An antibody Fv against a leucine-rich repeat protein from Triticum urartu

The starting design is an antibody Fv that sits across strands and neighboring loops of a Triticum urartu protein, annotated as containing a plant-type leucine-rich repeat N-terminal domain. All structures and outcomes here are predictions from a model, and none has been tested by experiment. Residues are numbered sequentially along each chain, not by an antibody scheme.

Target: MIATANSTLPPIINAFEYFSVISTANVGTDSQDVSAINAIKAKYHVKKNWMGDPCAPKNFAWDGLTCSYAISGRPRITSINMSSGGLSGDISPYFADIKDLQYLDLSNNKLTGSIPNVLSRLPTLVVLDLTANQLSGSIPPGLLKRTQGGPLVIR

Starting design: VH: EVQLEESGPELVRPGTSVKISCKASGYTFTNYYIGWVKQRPGHGFEWIGDIFPGVYHRTNNEKFRGKAILTADTSSSTAYMQLSSLTSEDSAVYFCARQGPIGNELDYWGQGTSVTVSS VL: DIVLTQAAFSNPVTLGASASISCRSSKSLQNYLFGTLLYWYLQKPGQSPQLLIYQASNLASGAPDRFSGSGSGTDFTLRISRVEAEDVGVYYCAQSTDSPFTFGGGTKLEIK

Backbone model:
């Protein structure tokens, strides 16, 4: 979008802001996040209305997801609430591919097995809610040490 | 040392609302859940819900959905509980408590806020 | 909801003797990841509750080592090995196995 230099009519908004607004409104979710969340959707046979893009457009983000929207770059998934979702089987390691994940709520499900060690690699995770499941094993050491004065709560 | 300081006693009329504060100190407020618990004489304790101020997530006991609204202000390290549509059954002592980082133990408690609903 | 059942009063005990307080759950509190999700709190007269035991048997920071917890599944016991006058109060068990989290009705410690 280019304004004409001659008319003294400004573009109503400057061209950079106009393109930035249009670009961010229609830009799809980070491709790794999309790949991970679709694998999770498939594994658990998610019955929520999870169609199209997980974060975009902003007012149609998938139910239970919270996303961050930067002016530059793609939207990122930051919160996943799948509480009371009828989930069974083990915890998908694909949650660890959602690198900006801060909050993961898998409470009130029938999940089994152990916490995947790869979840220790989520650098921004501050809440892992596993209440009311059938999980076993031990908390991975990498997650456990983050609960010691750090910003991680595991319940 | 970790401290939770609750607001003072409330004497209120039925049908009104009250907001209880819980000011935290001695730890990083945004790193822990704050839970809320109701104590009535002869009824023991009832868990109301909790809030994680760091990413502003809340969990409520369904019995208190619509009755109790939990909020937090990270700039003042203060958690709040608002009780609405008060009845005599809401007369109780209300505690805020911090949850530990693993599990759901309530490791530090406020001093309690007495709410009395009188006609 | 999980119901936790406690007797309202302990068997009376003399100072320096041991005391036991029981808690029975309507559902197993076993958790193979976090351990048994059963907690013990003491509320002394006129005070806020304090955490004594977490995960059925772990002594909380700052709790006297004369307190111990035991049990699994549905039956749990808090033991006080050398009862002191400052131990007077109401003892509550609590669970976080299922939502909503619930408390027992409390057991008042009686000293002869």

Heavy-chain Y33 and F52 lie on target V127 and V153, heavy-chain V55 and H57 rest against target Y103, and heavy-chain N31 meets target P151. Target R155 forms a salt bridge with heavy-chain D50 and hydrogen bonds with heavy-chain T59 and Q99. In CDR-H3, P101 and G103 make backbone hydrogen bonds to target I154. On the light chain, Y32, L33 and F34 of CDR-L1 cover the target loop from L135 to I139 and nearby hydrophobic residues.

The first mutant, heavy-chain Y33→F, is predicted to be tolerated, faring about as well as the start. Phenylalanine lies against target V127, V153 and R155 just as tyrosine does, although heavy-chain V55 loses touch with target Y103. The hydroxyl therefore seems dispensable in this setting. With nothing gained, the tyrosine stays.

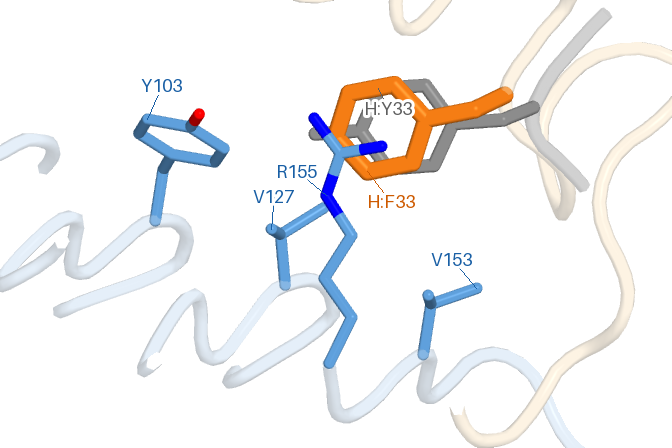
Heavy-chain Y33→F beside target Y103, V127, V153 and R155, with the old side chain gray, the new one orange and target residues blue. Only one of the repeated predictions is pictured each time, with dashes for its possible hydrogen bonds; only those that persist from model to model count as bonds in the text.

Heavy-chain I102→M is disfavored by the calculation. At the tip of CDR-H3, isoleucine touches target T147, while the longer methionine also reaches I139 and L144. The wider contact does not explain the setback. Possibly a flexible chain costs more to hold in place than a branched one, but in any case touching more of the target is not enough. Isoleucine is kept.

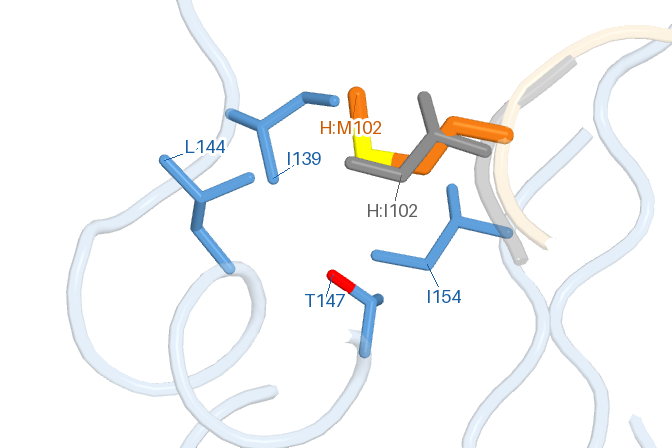
Heavy-chain I102→M with target I139, L144, T147 and I154.

The light-chain pair L33→Y/F34→V is predicted to be severely damaging. Leucine contacts target I115, L135, S136 and S138; tyrosine gives up S136 but adds L130, I139 and a backbone hydrogen bond to G137. Next door, phenylalanine spans target L130, I139, I154 and R155, whereas valine reaches only I139. Heavy-chain Q99 also loses its bond to target R155, and light-chain F101 leaves target T131. Removing a large ring from a hydrophobic patch is a plausible cause, though the two mutations cannot be judged separately.

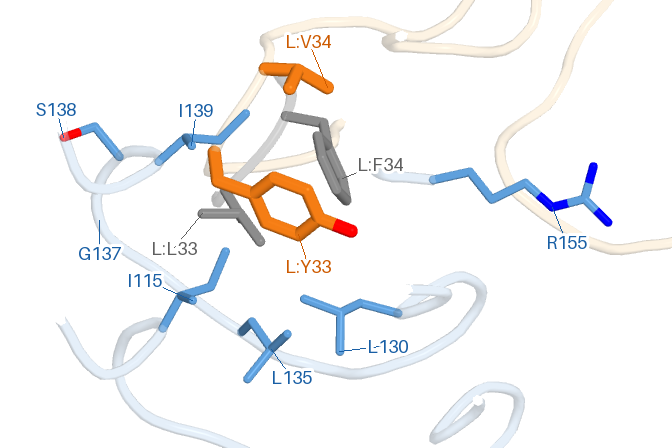
Light-chain L33→Y/F34→V among target I115, L130, L135, G137, S138, I139 and R155.

Heavy-chain Y33→Q, again made on the starting design, is strongly disfavored. The model finds no reliable placement for the complex, so there are no new contacts to read. Since phenylalanine is tolerated here, the likely explanation is that target V127, V153 and the stem of R155 need a flat, nonpolar face, which a flexible amide cannot supply.

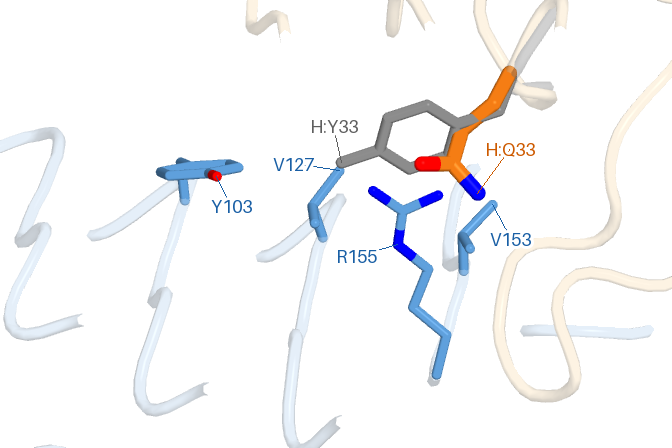
Heavy-chain Y33→Q laid onto the earlier design's pose, with target Y103, V127, V153 and R155.

The calculation also weighs heavily against heavy-chain Q99→D/I102→F, which has no dependable docked structure. In the parent, Q99 hydrogen-bonds to target R155 and I102 leans on target T147. An aspartate might seem a natural partner for arginine, but it is shorter than glutamine and may not reach, while phenylalanine may crowd the loop tip. Either could be responsible.

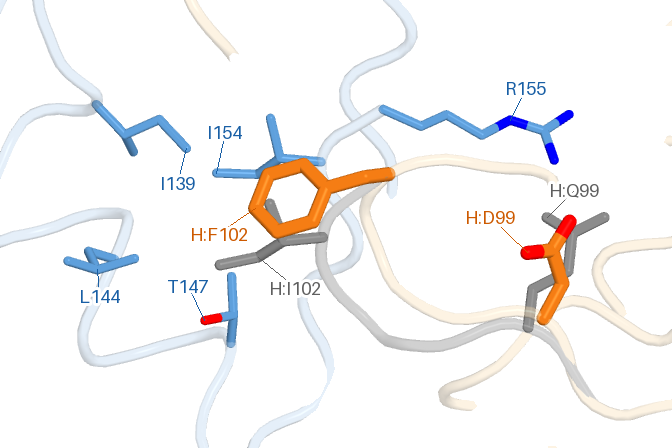
Heavy-chain Q99→D/I102→F laid onto the earlier design's pose, with target I139, L144, T147, I154 and R155.

Heavy-chain D50→Y/I102→V is predicted to be damaging. Tyrosine still lies against target R155, but the salt bridge made by aspartate is gone. Valine preserves isoleucine's contact with target T147. That makes the lost charge pair the more obvious suspect, although the smaller side chain at 102 may contribute. The starting design remains the best design so far.

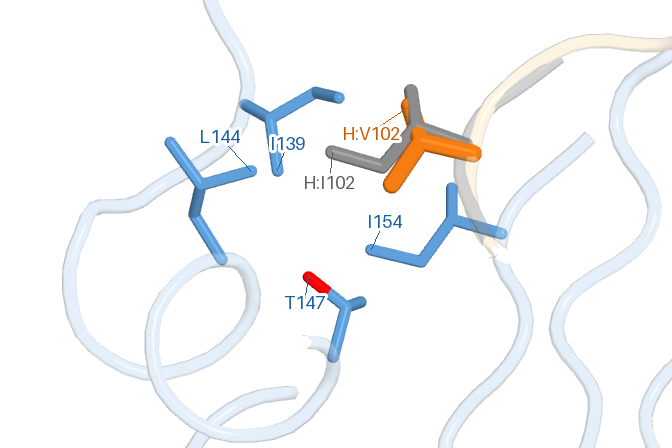
The I102→V mutation of heavy-chain D50→Y/I102→V, with target I139, L144, T147 and I154.

Combining heavy-chain G100→F with light-chain S96→H is disfavored by a wide margin. The original small residues only graze target V153 and T131, respectively, and neither replacement finds a stable contact. A few contacts appear elsewhere, but hydrogen bonds disappear between heavy-chain Q99 and target R155, heavy-chain G103 and target I154, and light-chain Y32 and target G137. The added bulk probably shifts the loops out of register.

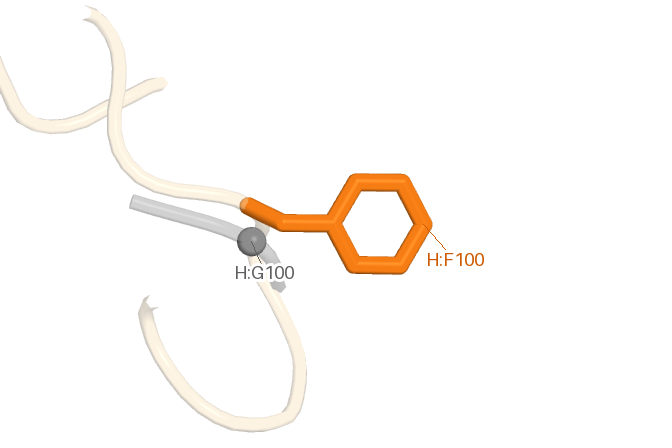
The G100→F mutation of heavy-chain G100→F/light-chain S96→H, with no target residue near enough to be drawn.

For heavy-chain H57→D, the prediction is serious damage. Histidine rests on target Y103, whereas aspartate makes no lasting contact. Heavy-chain Y33 gains a hydrogen bond to target D129, but heavy-chain T59 and Q99 both release target R155, and heavy-chain G103 releases target I154. The histidine ring apparently helps seat the whole heavy chain, and a short, charged side chain is a poor substitute against an aromatic surface.

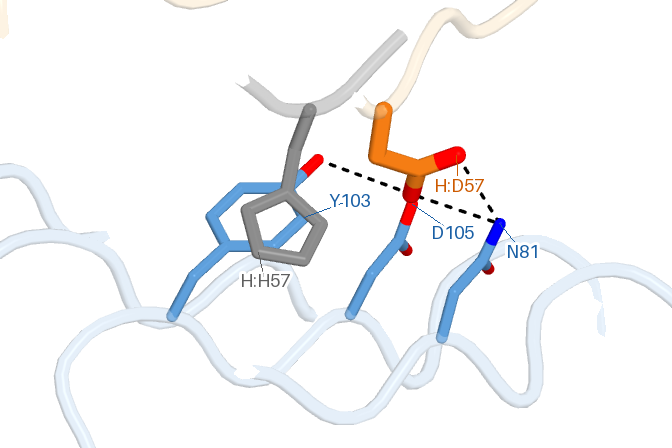
Heavy-chain H57→D, with the old binder laid onto the new pose, near target N81, Y103 and D105.

Light-chain Y32→T/L33→H is strongly disfavored by the calculation. Tyrosine sits against target S136 and makes a backbone hydrogen bond to G137, while threonine merely brushes L135. Histidine keeps leucine's contacts with target I115, L135 and S136 but not S138, and brings a polar ring to a partly greasy site. Together they seem to loosen the hold of CDR-L1, and neither is kept.

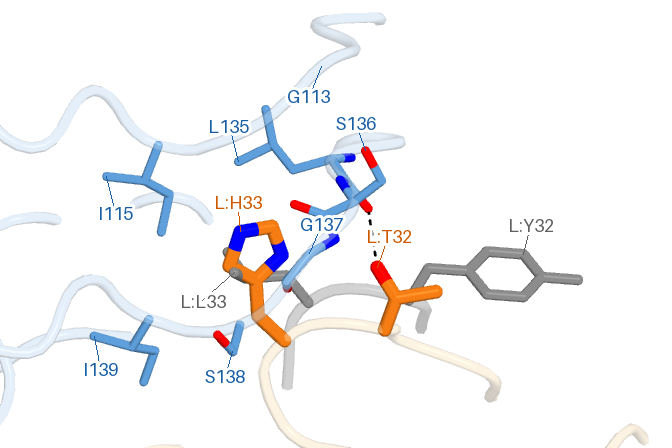
Light-chain Y32→T/L33→H with target G113, I115 and L135 through I139.

Heavy-chain N31→Y/V55→L is predicted to be advantageous. Asparagine touches only target P151, while tyrosine covers G150 as well; a glycine-proline stretch offers the kind of exposed surface on which rings lie well. Leucine extends valine's contact with target Y103 to Q102 and V126. Both mutations enlarge existing contacts at the rim, and their separate contributions are unknown. This mutant becomes the best design so far, and both are carried forward.

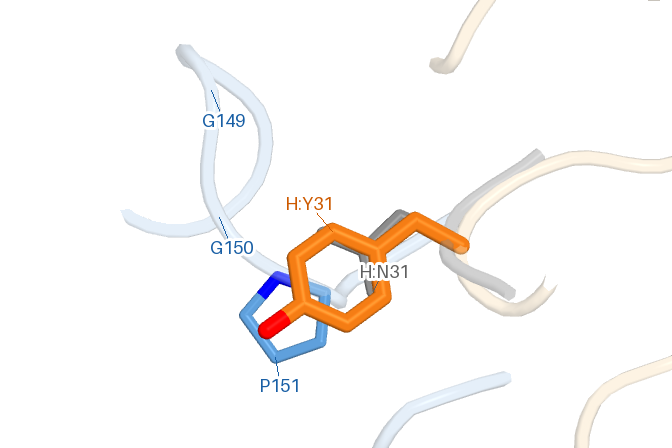
The N31→Y mutation of heavy-chain N31→Y/V55→L, with target G149, G150 and P151.

On that background, light-chain L33→W/T97→I is predicted to be highly damaging, and the model no longer settles on a trustworthy complex. Before the change, L33 fits against target I115, L135, S136 and S138, and T97 only skims target T131 and A132. Tryptophan may be too large for its site. However, every replacement of L33 has come with a second mutation, so the case for leucine is circumstantial.

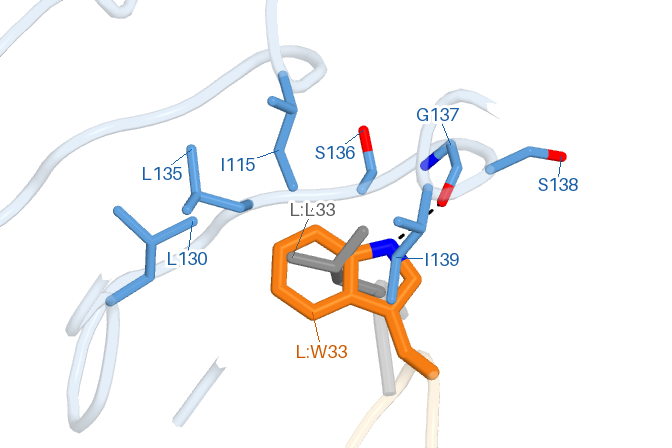
The L33→W mutation of light-chain L33→W/T97→I, with target I115, L130 and L135 through I139.

Heavy-chain Y31→R/L55→V is disfavored relative to the best design so far. Arginine retains target P151 but not G150, and the return to valine gives up target Q102 and V126, leaving only Y103. Heavy-chain Y33 picks up a hydrogen bond to target Y103, while heavy-chain N104 loses one it now makes to target R155. The result supports the value of broader coverage at the rim without showing which position matters more. Y31 and L55 stay.

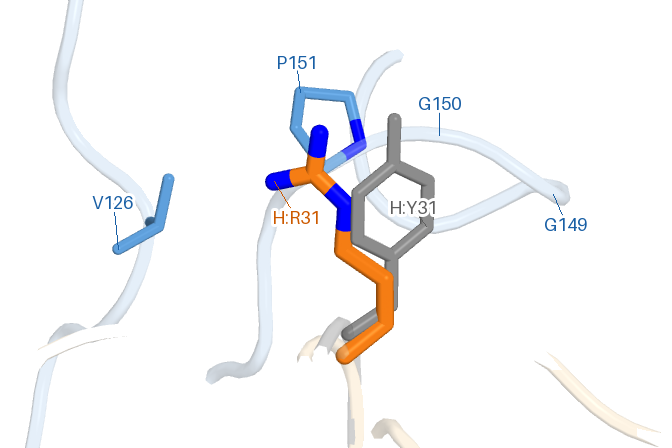
The Y31→R mutation of heavy-chain Y31→R/L55→V, with target V126, G149, G150 and P151.

With heavy-chain Y33→K, the predicted damage is large, and no convincing pose emerges. Lysine removes the ring from target V127 and V153 and would put a positive charge near R155. Taken with the phenylalanine and glutamine mutants, this suggests that the position needs an aromatic side chain.

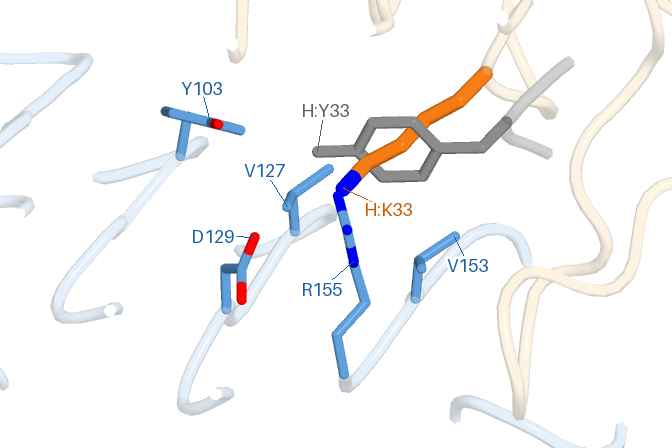
Heavy-chain Y33→K with target Y103, V127, D129, V153 and R155.

Heavy-chain N104→R is favored by the calculation. Asparagine lies against target R155 and hydrogen-bonds to it. Arginine loses that bond but keeps the contact, forms a salt bridge with target D129, and both touches and hydrogen-bonds to T131. Its charge sits close to that of R155, yet the new partners appear to outweigh the repulsion. This mutation is kept.

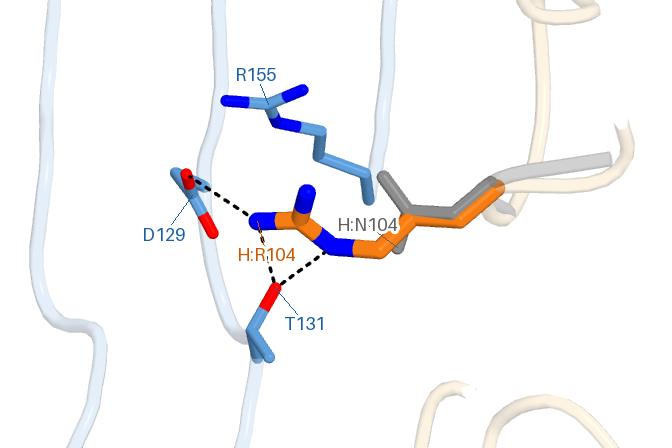
Heavy-chain N104→R with target D129, T131 and R155.

The best design overall thus carries heavy-chain N31→Y/V55→L/N104→R and an unchanged light chain. It is predicted to be far better than the start, with a confidently modelled interface.

Final design: VH: EVQLEESGPELVRPGTSVKISCKASGYTFTYYYIGWVKQRPGHGFEWIGDIFPGLYHRTNNEKFRGKAILTADTSSSTAYMQLSSLTSEDSAVYFCARQGPIGRELDYWGQGTSVTVSS VL: DIVLTQAAFSNPVTLGASASISCRSSKSLQNYLFGTLLYWYLQKPGQSPQLLIYQASNLASGAPDRFSGSGSGTDFTLRISRVEAEDVGVYYCAQSTDSPFTFGGGTKLEIK

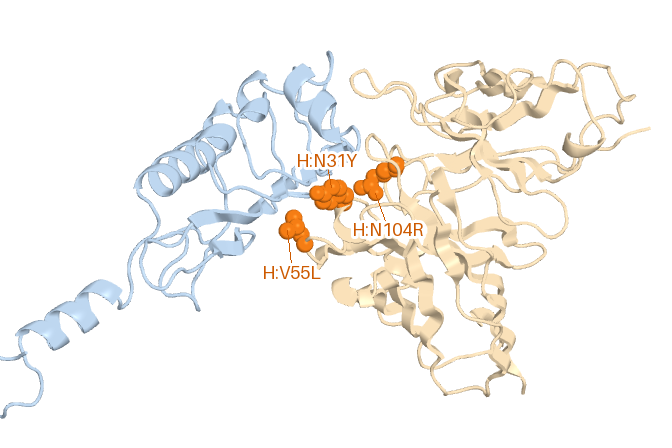
The whole final complex, with the target pale blue, the binder pale orange and the side chains that differ from the start as orange spheres.

For this target, the predictions favor an aromatic ring at heavy-chain 33 over target V127 and V153, and histidine at heavy-chain 57 against target Y103. They favor surrounding target R155 with heavy-chain D50, T59 and Q99, and preserving the backbone bonds from CDR-H3 to target I154, with isoleucine at heavy-chain 102. The light chain does best with Y32, L33 and F34 intact, though these were only changed in paired mutations. The predicted gains come from heavy-chain Y31 and L55 together, covering more of the rim, and from a long basic side chain at heavy-chain 104 that reaches target D129 and T131. The predictions argue against glutamine, lysine or aspartate in place of the heavy-chain rings, against adding bulk at heavy-chain G100 and light-chain S96 together, and against accepting new contacts at the expense of the network around target I154 and R155.